The target is a bacterial DUF971 domain-containing protein.

Target sequence: MDPKQIDTDDQGRLRISWKDGQTTHYTPRQLRLACPCAQCVEEWTGAKLLDPDTVPENILLLETELVGRYALNFKWSDFHSTGIFSFDMLRRMAGLEP

Starting binder: MSRTIKRIVSPEEREQAERVAEALRRMTGENVYVKPLDKDADGTPMFNVTYEGPAENEPIVDAAFHDPEAAIRAAA

In silico complex, binder last:
Amino acid sequence: MDPKQIDTDDQGRLRISWKDGQTTHYTPRQLRLACPCAQCVEEWTGAKLLDPDTVPENILLLETELVGRYALNFKWSDFHSTGIFSFDMLRRMAGLEP
Amino acid sequence: MSRTIKRIVSPEEREQAERVAEALRRMTGENVYVKPLDKDADGTPMFNVTYEGPAENEPIVDAAFHDPEAAIRAAA
């Protein structure tokens, strides 16, 4: 399922309006803790390398960029920016079908 | 407060999106631009229309994305 619009709400959460009419919200911390990049997740085993205690409770989402037609990349206030979050992953995180 | 709003458009909608971006610039005085998706393009590129500016303009931006031709006429 493809997004139609991507923005932030008044609380600083990522908001995605999907083409099927659904809307999902994600906190900056929720996204940061779920980052799938090779710095945060061991590629072969799937083991989480990111220590949750290193992620501030008040972490902010500074930038959001589209990656091709299938994903987003984020920059957080801790300057991490290497994660690629597929739209399928973002929907699953919100409990929706891909 | 400041907002970034990205609207994803198809190649077929690109010309209209450029006209909407210009209408929004005229109506709001803010940065509005259209660019291709440039991270690892995968086939035919999609485009995004990005508004960057005060949150107070969000209703104007949303209305323009909902009815592009009305926004274009209003800004003419």

All structures here are computer models, and every effect on binding is predicted from them rather than measured.

## Leu37Met and Asp40Ser

With the binder loop swaps Leu37Met and Asp40Ser, predicted binding goes down. Neither design settles reliably on the target, so contacts cannot explain the drop. The starting binder remains the template, the best design so far, on which each variant is built.

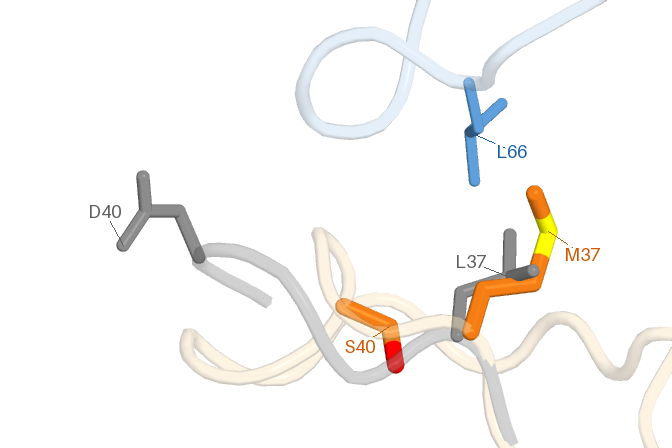
Leu37Met and Asp40Ser near target Leu66, with the old binder laid onto the new pose, old side chains gray, new ones orange and target residues blue. Here and below, any dashes link polar atoms that lie close in one sampled model; the description keeps to bonds found in a majority of the models.

## Ile8Gln and Asp40Asn

Applied to the template, Ile8Gln in the first strand and Asp40Asn are predicted to disfavor binding. Again there is no dependable placement to interpret, and neither swap is kept.

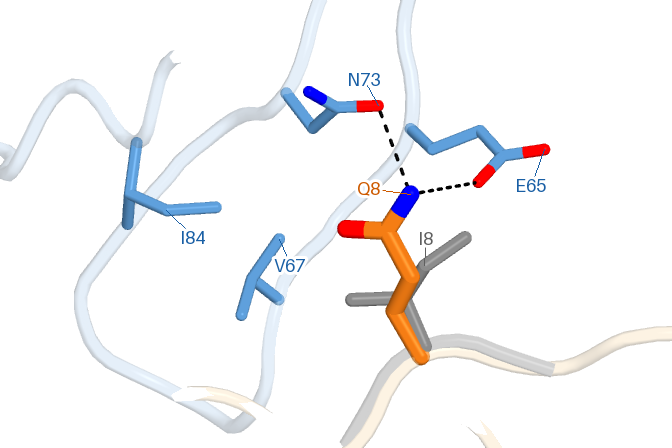
Ile8Gln near target Glu65, Val67, Asn73 and Ile84, with the old binder laid onto the new pose.

## His66Glu

For the His66Glu variant, we'd expect much stronger binding than the template's. The binder now adopts a defined position, with Glu66, on its second helix, grazing target Lys4. A carboxylate may suit that positive neighbor, though so light a contact hardly explains the whole gain. This variant becomes the template.

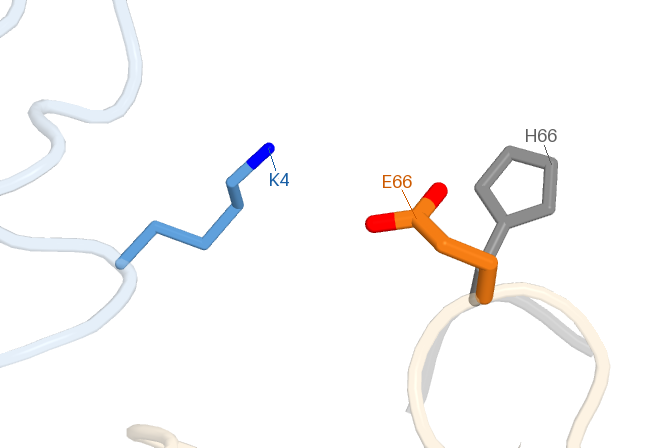
His66Glu beside target Lys4.

## Pro11Ile

With Pro11Ile, the binder may well bind far less avidly. Its loop residue Pro11 has no lasting target contact, yet the variant loses its defined placement. Proline's rigidity may help shape the chain just after the first strand.

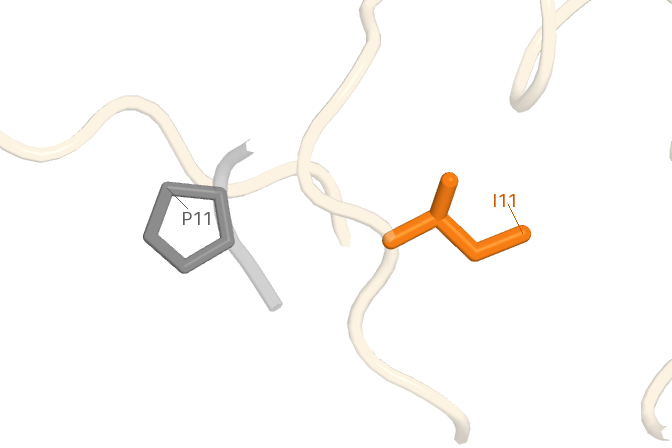
Pro11Ile laid onto the earlier pose, with no target residue close enough to draw.

## Glu66Trp

Predicted binding falls steeply with Glu66Trp. A bulky aromatic ring replaces the carboxylate near target Lys4, and the docking becomes uncertain, as it was with histidine. The position seems to prefer an acid to a ring, and Glu66 stays.

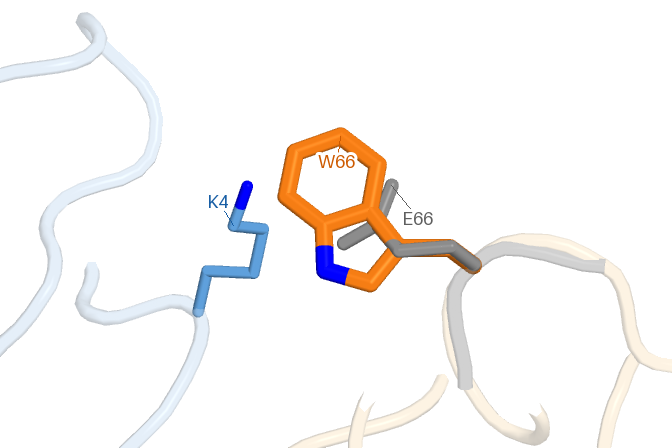
Glu66Trp laid onto the earlier pose, near target Lys4.

## Lys6Arg and Glu58Gln

Together, Lys6Arg and Glu58Gln strongly favor binding in the model. In the binder's first strand, Arg6 keeps lysine's backbone hydrogen bond with target Ile6, adds a hydrogen bond to the backbone of target Thr64 and rests against target Leu66. On the second helix, Glu58 forms a salt bridge with target Arg15 but lies close to the like-charged target Asp7. Neutral Gln58 gives up the bridge and hydrogen-bonds to Asp7, plausibly turning repulsion into attraction.

Elsewhere, binder Arg3, Leu37 and Asp62 gain contacts with target Asp9, Arg69 and Gln5, respectively. Binder Ile8 leaves target Leu66, and binder Lys35 loses its salt bridge to target Glu65. The swaps cannot be credited separately, and both enter the template.

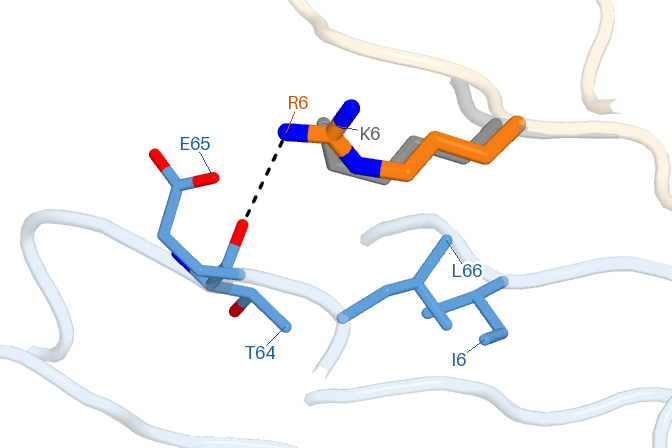
Lys6Arg with target Ile6, Thr64, Glu65 and Leu66.

## Ile8Val and Gln58Asp

We'd expect the variant with Ile8Val and Gln58Asp to bind much more weakly than the template. Binder Ile8 lies against target Pro3 and pairs its backbone with target Lys4. Valine offers less nonpolar surface there, while Asp58 returns an acid to the vicinity of target Asp7. Either could contribute to the loss of a reliable pose.

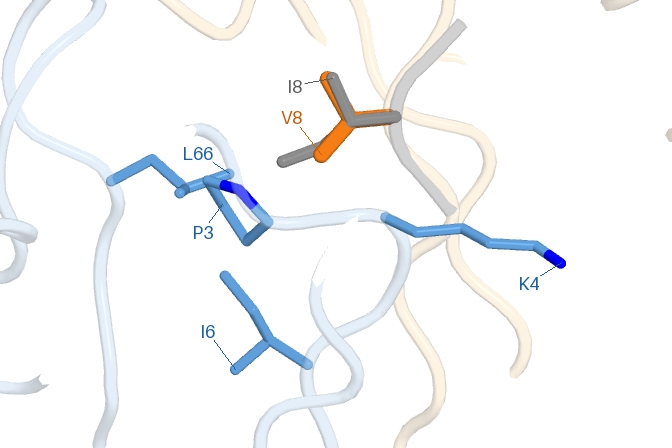
Ile8Val with target Pro3, Lys4, Ile6 and Leu66.

## Arg3Tyr and Leu37Gln

Carrying Arg3Tyr and Leu37Gln, the binder is likely to hold the target far less avidly. Binder Arg3 hydrogen-bonds to the backbone of target Thr8 and Asp9 and forms a salt bridge with target Asp10, while binder Leu37 nestles against target Leu66 and Arg69. The variant has no settled placement, and the missing positive charge is one possible cause.

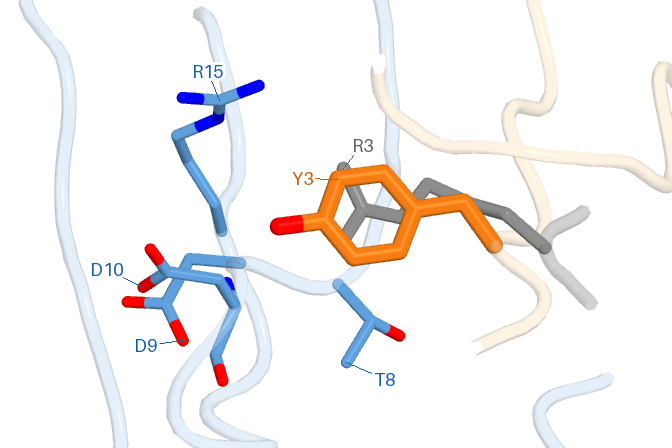
Arg3Tyr with target Thr8, Asp9, Asp10 and Arg15.

## Arg7Tyr and Pro68Arg

With Arg7Tyr and Pro68Arg, modelled binding drops sharply. Binder Arg7 lies along target Lys4 and Gln5 and hydrogen-bonds to Gln5. Tyrosine keeps the packing and removes the like charge beside Lys4, but loses the hydrogen bond. Position 68, in the binder's third helix, makes no steady contact either way, although an indirect effect is possible.

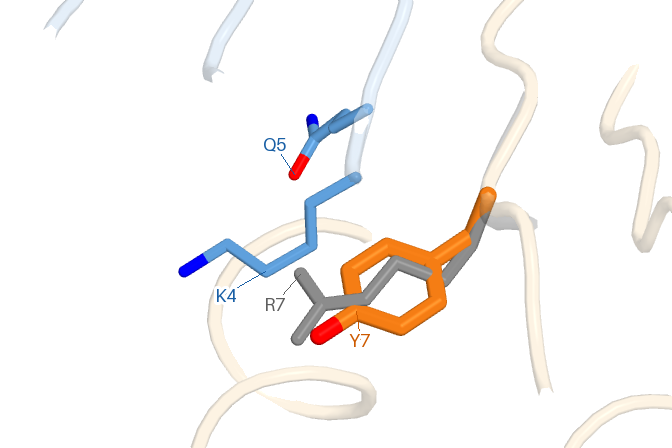
Arg7Tyr with target Lys4 and Gln5.

## Arg3Met

On its own, Arg3Met is predicted to disfavor binding strongly. Methionine only brushes target Thr8, losing arginine's backbone hydrogen bonds and its salt bridge to target Asp10. Binder Ile8 regains contact with target Leu66, but length without polar groups appears insufficient at position 3.

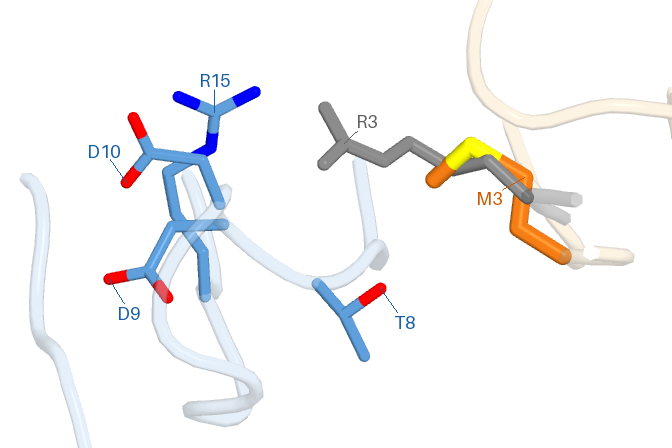
Arg3Met with target Thr8, Asp9, Asp10 and Arg15.

## Arg7Tyr and Asp38Ser

For Arg7Tyr paired with Asp38Ser, expected binding is far below the template's. Binder Tyr7 rests on target Lys4 but no longer engages target Gln5. In the binder's loop, Asp38 lies against target Arg69, whereas serine only skims target Gly68 and Arg69. Binder Thr44 also loses its backbone hydrogen bond to Arg69, so both regions may contribute.

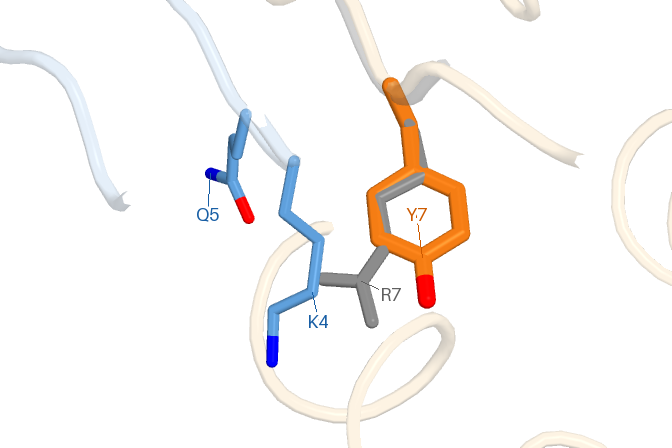
Arg7Tyr with target Lys4 and Gln5.

## Arg7Leu

With Arg7Leu alone, the binder may well grip the target much less tightly. Leucine still leans on target Lys4, but its side chain cannot hydrogen-bond to target Gln5. As with tyrosine, relieving the like charge seems poor compensation for that bond.

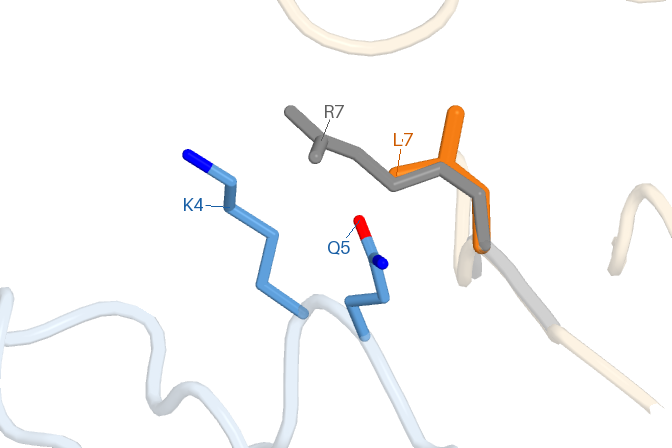
Arg7Leu with target Lys4 and Gln5.

## Arg3Glu and Leu37Ala

Computed binding goes far down with Arg3Glu and Leu37Ala, and the pose becomes unreliable. Glutamate could pair with target Arg15, but would probably be repelled by target Asp9 and Asp10. Alanine shortens the side chain that meets target Leu66 and Arg69. Their separate effects are unresolved.

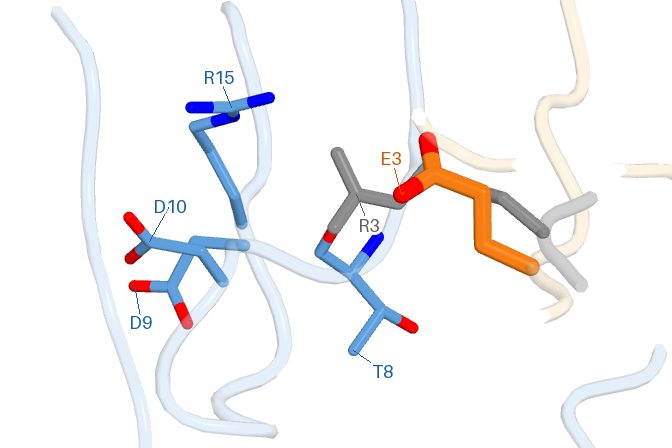
Arg3Glu with target Thr8, Asp9, Asp10 and Arg15.

## Arg7Val

In the template, Arg7Val heavily disfavors predicted binding, leaving no dependable pose. Valine generally suits strands, but it is short and nonpolar. Its result fits the inference that binder position 7 needs arginine's reach and hydrogen bond to target Gln5.

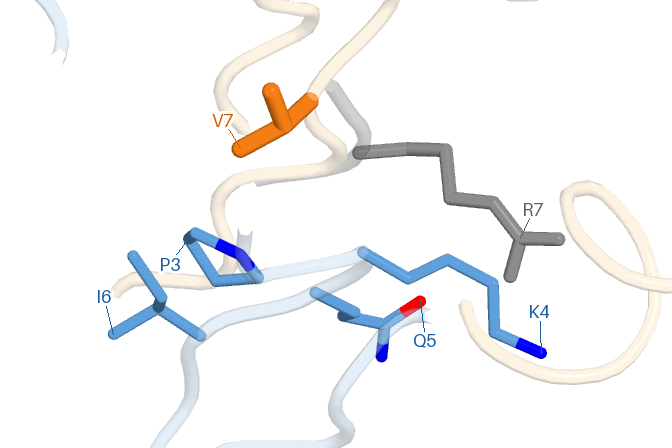
Arg7Val with target Pro3, Lys4, Gln5 and Ile6.

## Arg3Lys and Asp38Ile

We'd expect much weaker binding from the variant with Arg3Lys and Asp38Ile. Binder Lys3 keeps the hydrogen bond to target Thr8 and the like charge near target Arg15, but loses target Asp9 and Asp10. Arginine's broad guanidinium group may span partners that a lone amine cannot. Binder Ile38 also makes only glancing contact with target Arg69, so lysine may not be solely responsible.

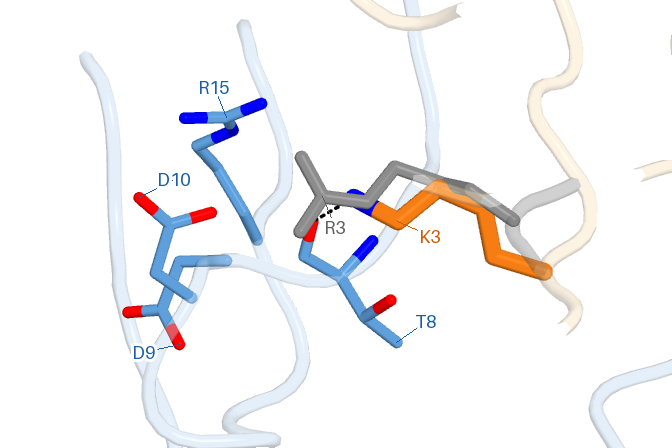
Arg3Lys with target Thr8, Asp9, Asp10 and Arg15.

## Thr4His and Thr44Tyr

With Thr4His and Thr44Tyr, the binder is expected to bind far less avidly. In its first strand, His4 sits as lightly on target Ile6, Asp7 and Thr8 as threonine does. In its loop, Tyr44 scarcely reaches target Arg69 and loses the backbone hydrogen bond. Added bulk may shift the loop, though an effect on the strand cannot be excluded.

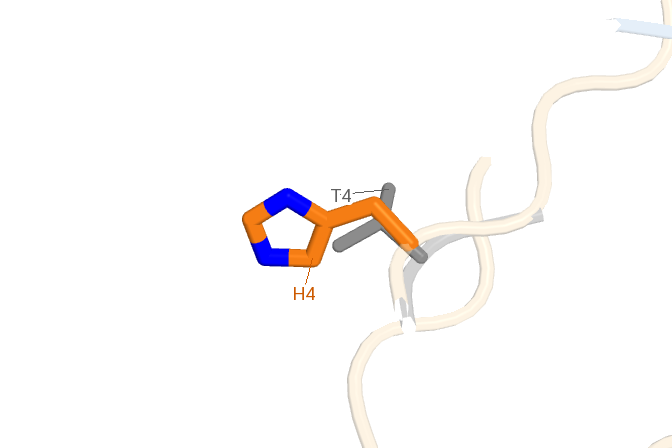
Thr4His, with no target residue close enough to draw.

## Arg6Asp

Predicted binding goes down with Arg6Asp. Aspartate retains the backbone pairing with target Ile6 and the contact with target Leu66, but loses the hydrogen bond to target Thr64. It also places an acid near target Glu65, which may be unfavorable. New packing of binder Ile8 on target Leu66 and binder Asp38 on target Gly68 evidently does not compensate.

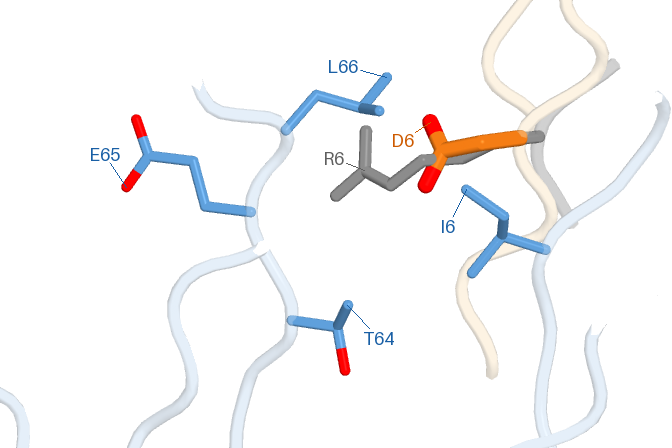
Arg6Asp with target Ile6, Thr64, Glu65 and Leu66.

## Arg6Gln and Ile8Val

Applied together, Arg6Gln and Ile8Val disfavor binding in the model. Binder Gln6 keeps the hydrogen bonds to target Ile6 and Thr64 but leaves target Leu66. Binder Val8 keeps its backbone pairing with target Lys4 but leaves target Pro3. At target Arg69, binder Asp40 gains a salt bridge while binder Leu37 and Thr44 lose their contacts. The strands stay paired, so reduced packing may explain the decline.

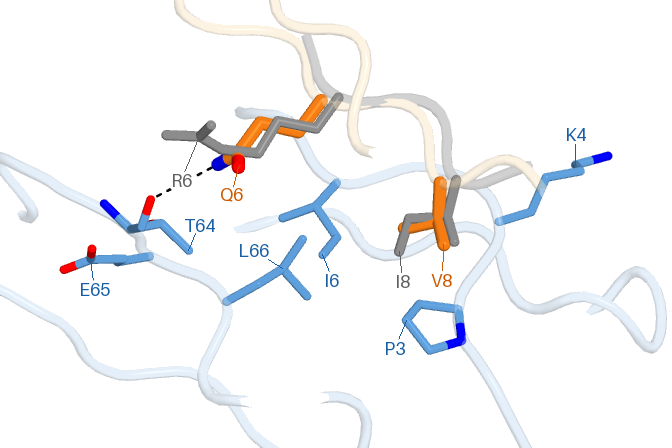
Arg6Gln and Ile8Val with target Pro3, Lys4, Ile6, Thr64, Glu65 and Leu66.

## Ile8Met and Leu37Asp

For the variant with Ile8Met and Leu37Asp, we'd expect stronger binding than the template's. Binder Met8 preserves the backbone bond to target Lys4 and extends its packing from target Pro3 to Lys4, Ile6 and Leu66. A long, flexible side chain seems to suit this largely nonpolar patch. Binder Asp37 gives up leucine's contacts with target Leu66 and Arg69, while binder Met46 gains a backbone hydrogen bond with target Gly68. Neither swap is tested alone, and both are kept.

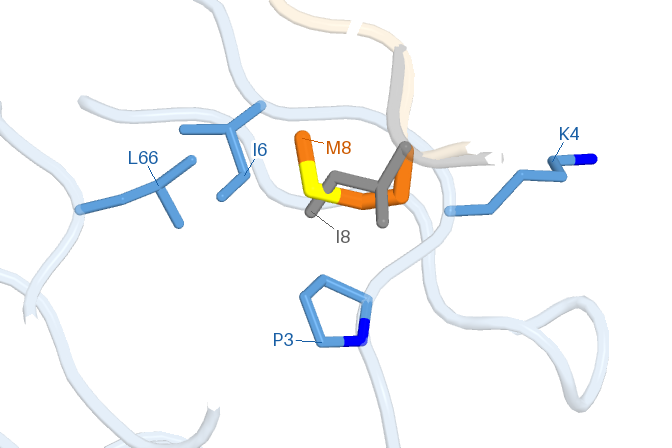
Ile8Met with target Pro3, Lys4, Ile6 and Leu66.

## What the target favors

The best design carries Lys6Arg, Ile8Met, Leu37Asp, Glu58Gln and His66Glu. Its interface is confidently modelled, and its predicted binding far exceeds the starting binder's.

Final binder: MSRTIRRMVSPEEREQAERVAEALRRMTGENVYVKPDDKDADGTPMFNVTYEGPAENQPIVDAAFEDPEAAIRAAA

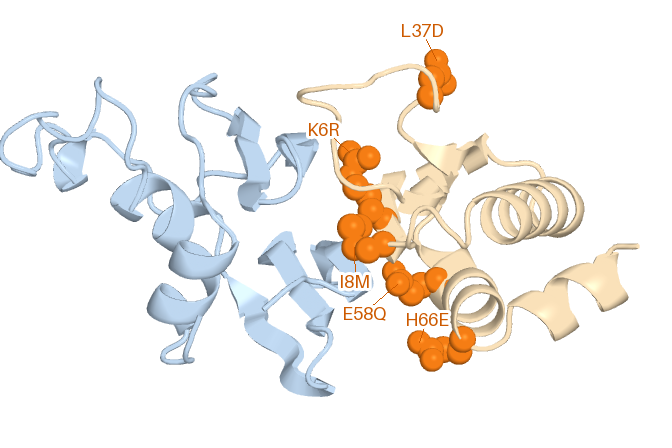
The final complex, with the target pale blue, the binder pale orange and side chains that differ from the start as orange spheres.

The predictions favor a binder strand that pairs its backbone with target Lys4 and Ile6 and carries arginine at positions 3, 6 and 7. Arg3 engages target Thr8, Asp9 and Asp10. Arg6 reaches target Thr64 and Leu66 and, in the final design, forms a salt bridge with target Glu65. Arg7 hydrogen-bonds to target Gln5. Binder position 8 appears to suit a long nonpolar side chain covering target Pro3, Ile6 and Leu66.

Around this strand, the models favor neutral, polar Gln58 opposite target Asp7 and glutamate at binder position 66, with binder Asp62 hydrogen-bonding to target Gln5. In the binder's loop, Pro45 meets target Leu66, and Met46 lies against target Asp2, Arg69 and Phe87. Leucine at binder position 37 is dispensable, at least alongside Met8.

The predictions argue against replacing the strand arginines, even where a like charge lies nearby, and against a ring at binder position 66. With less certainty, they also discourage shrinking position 8 or putting an acid at 58. Binder Pro11 is best preserved, although it makes no steady contact with the target.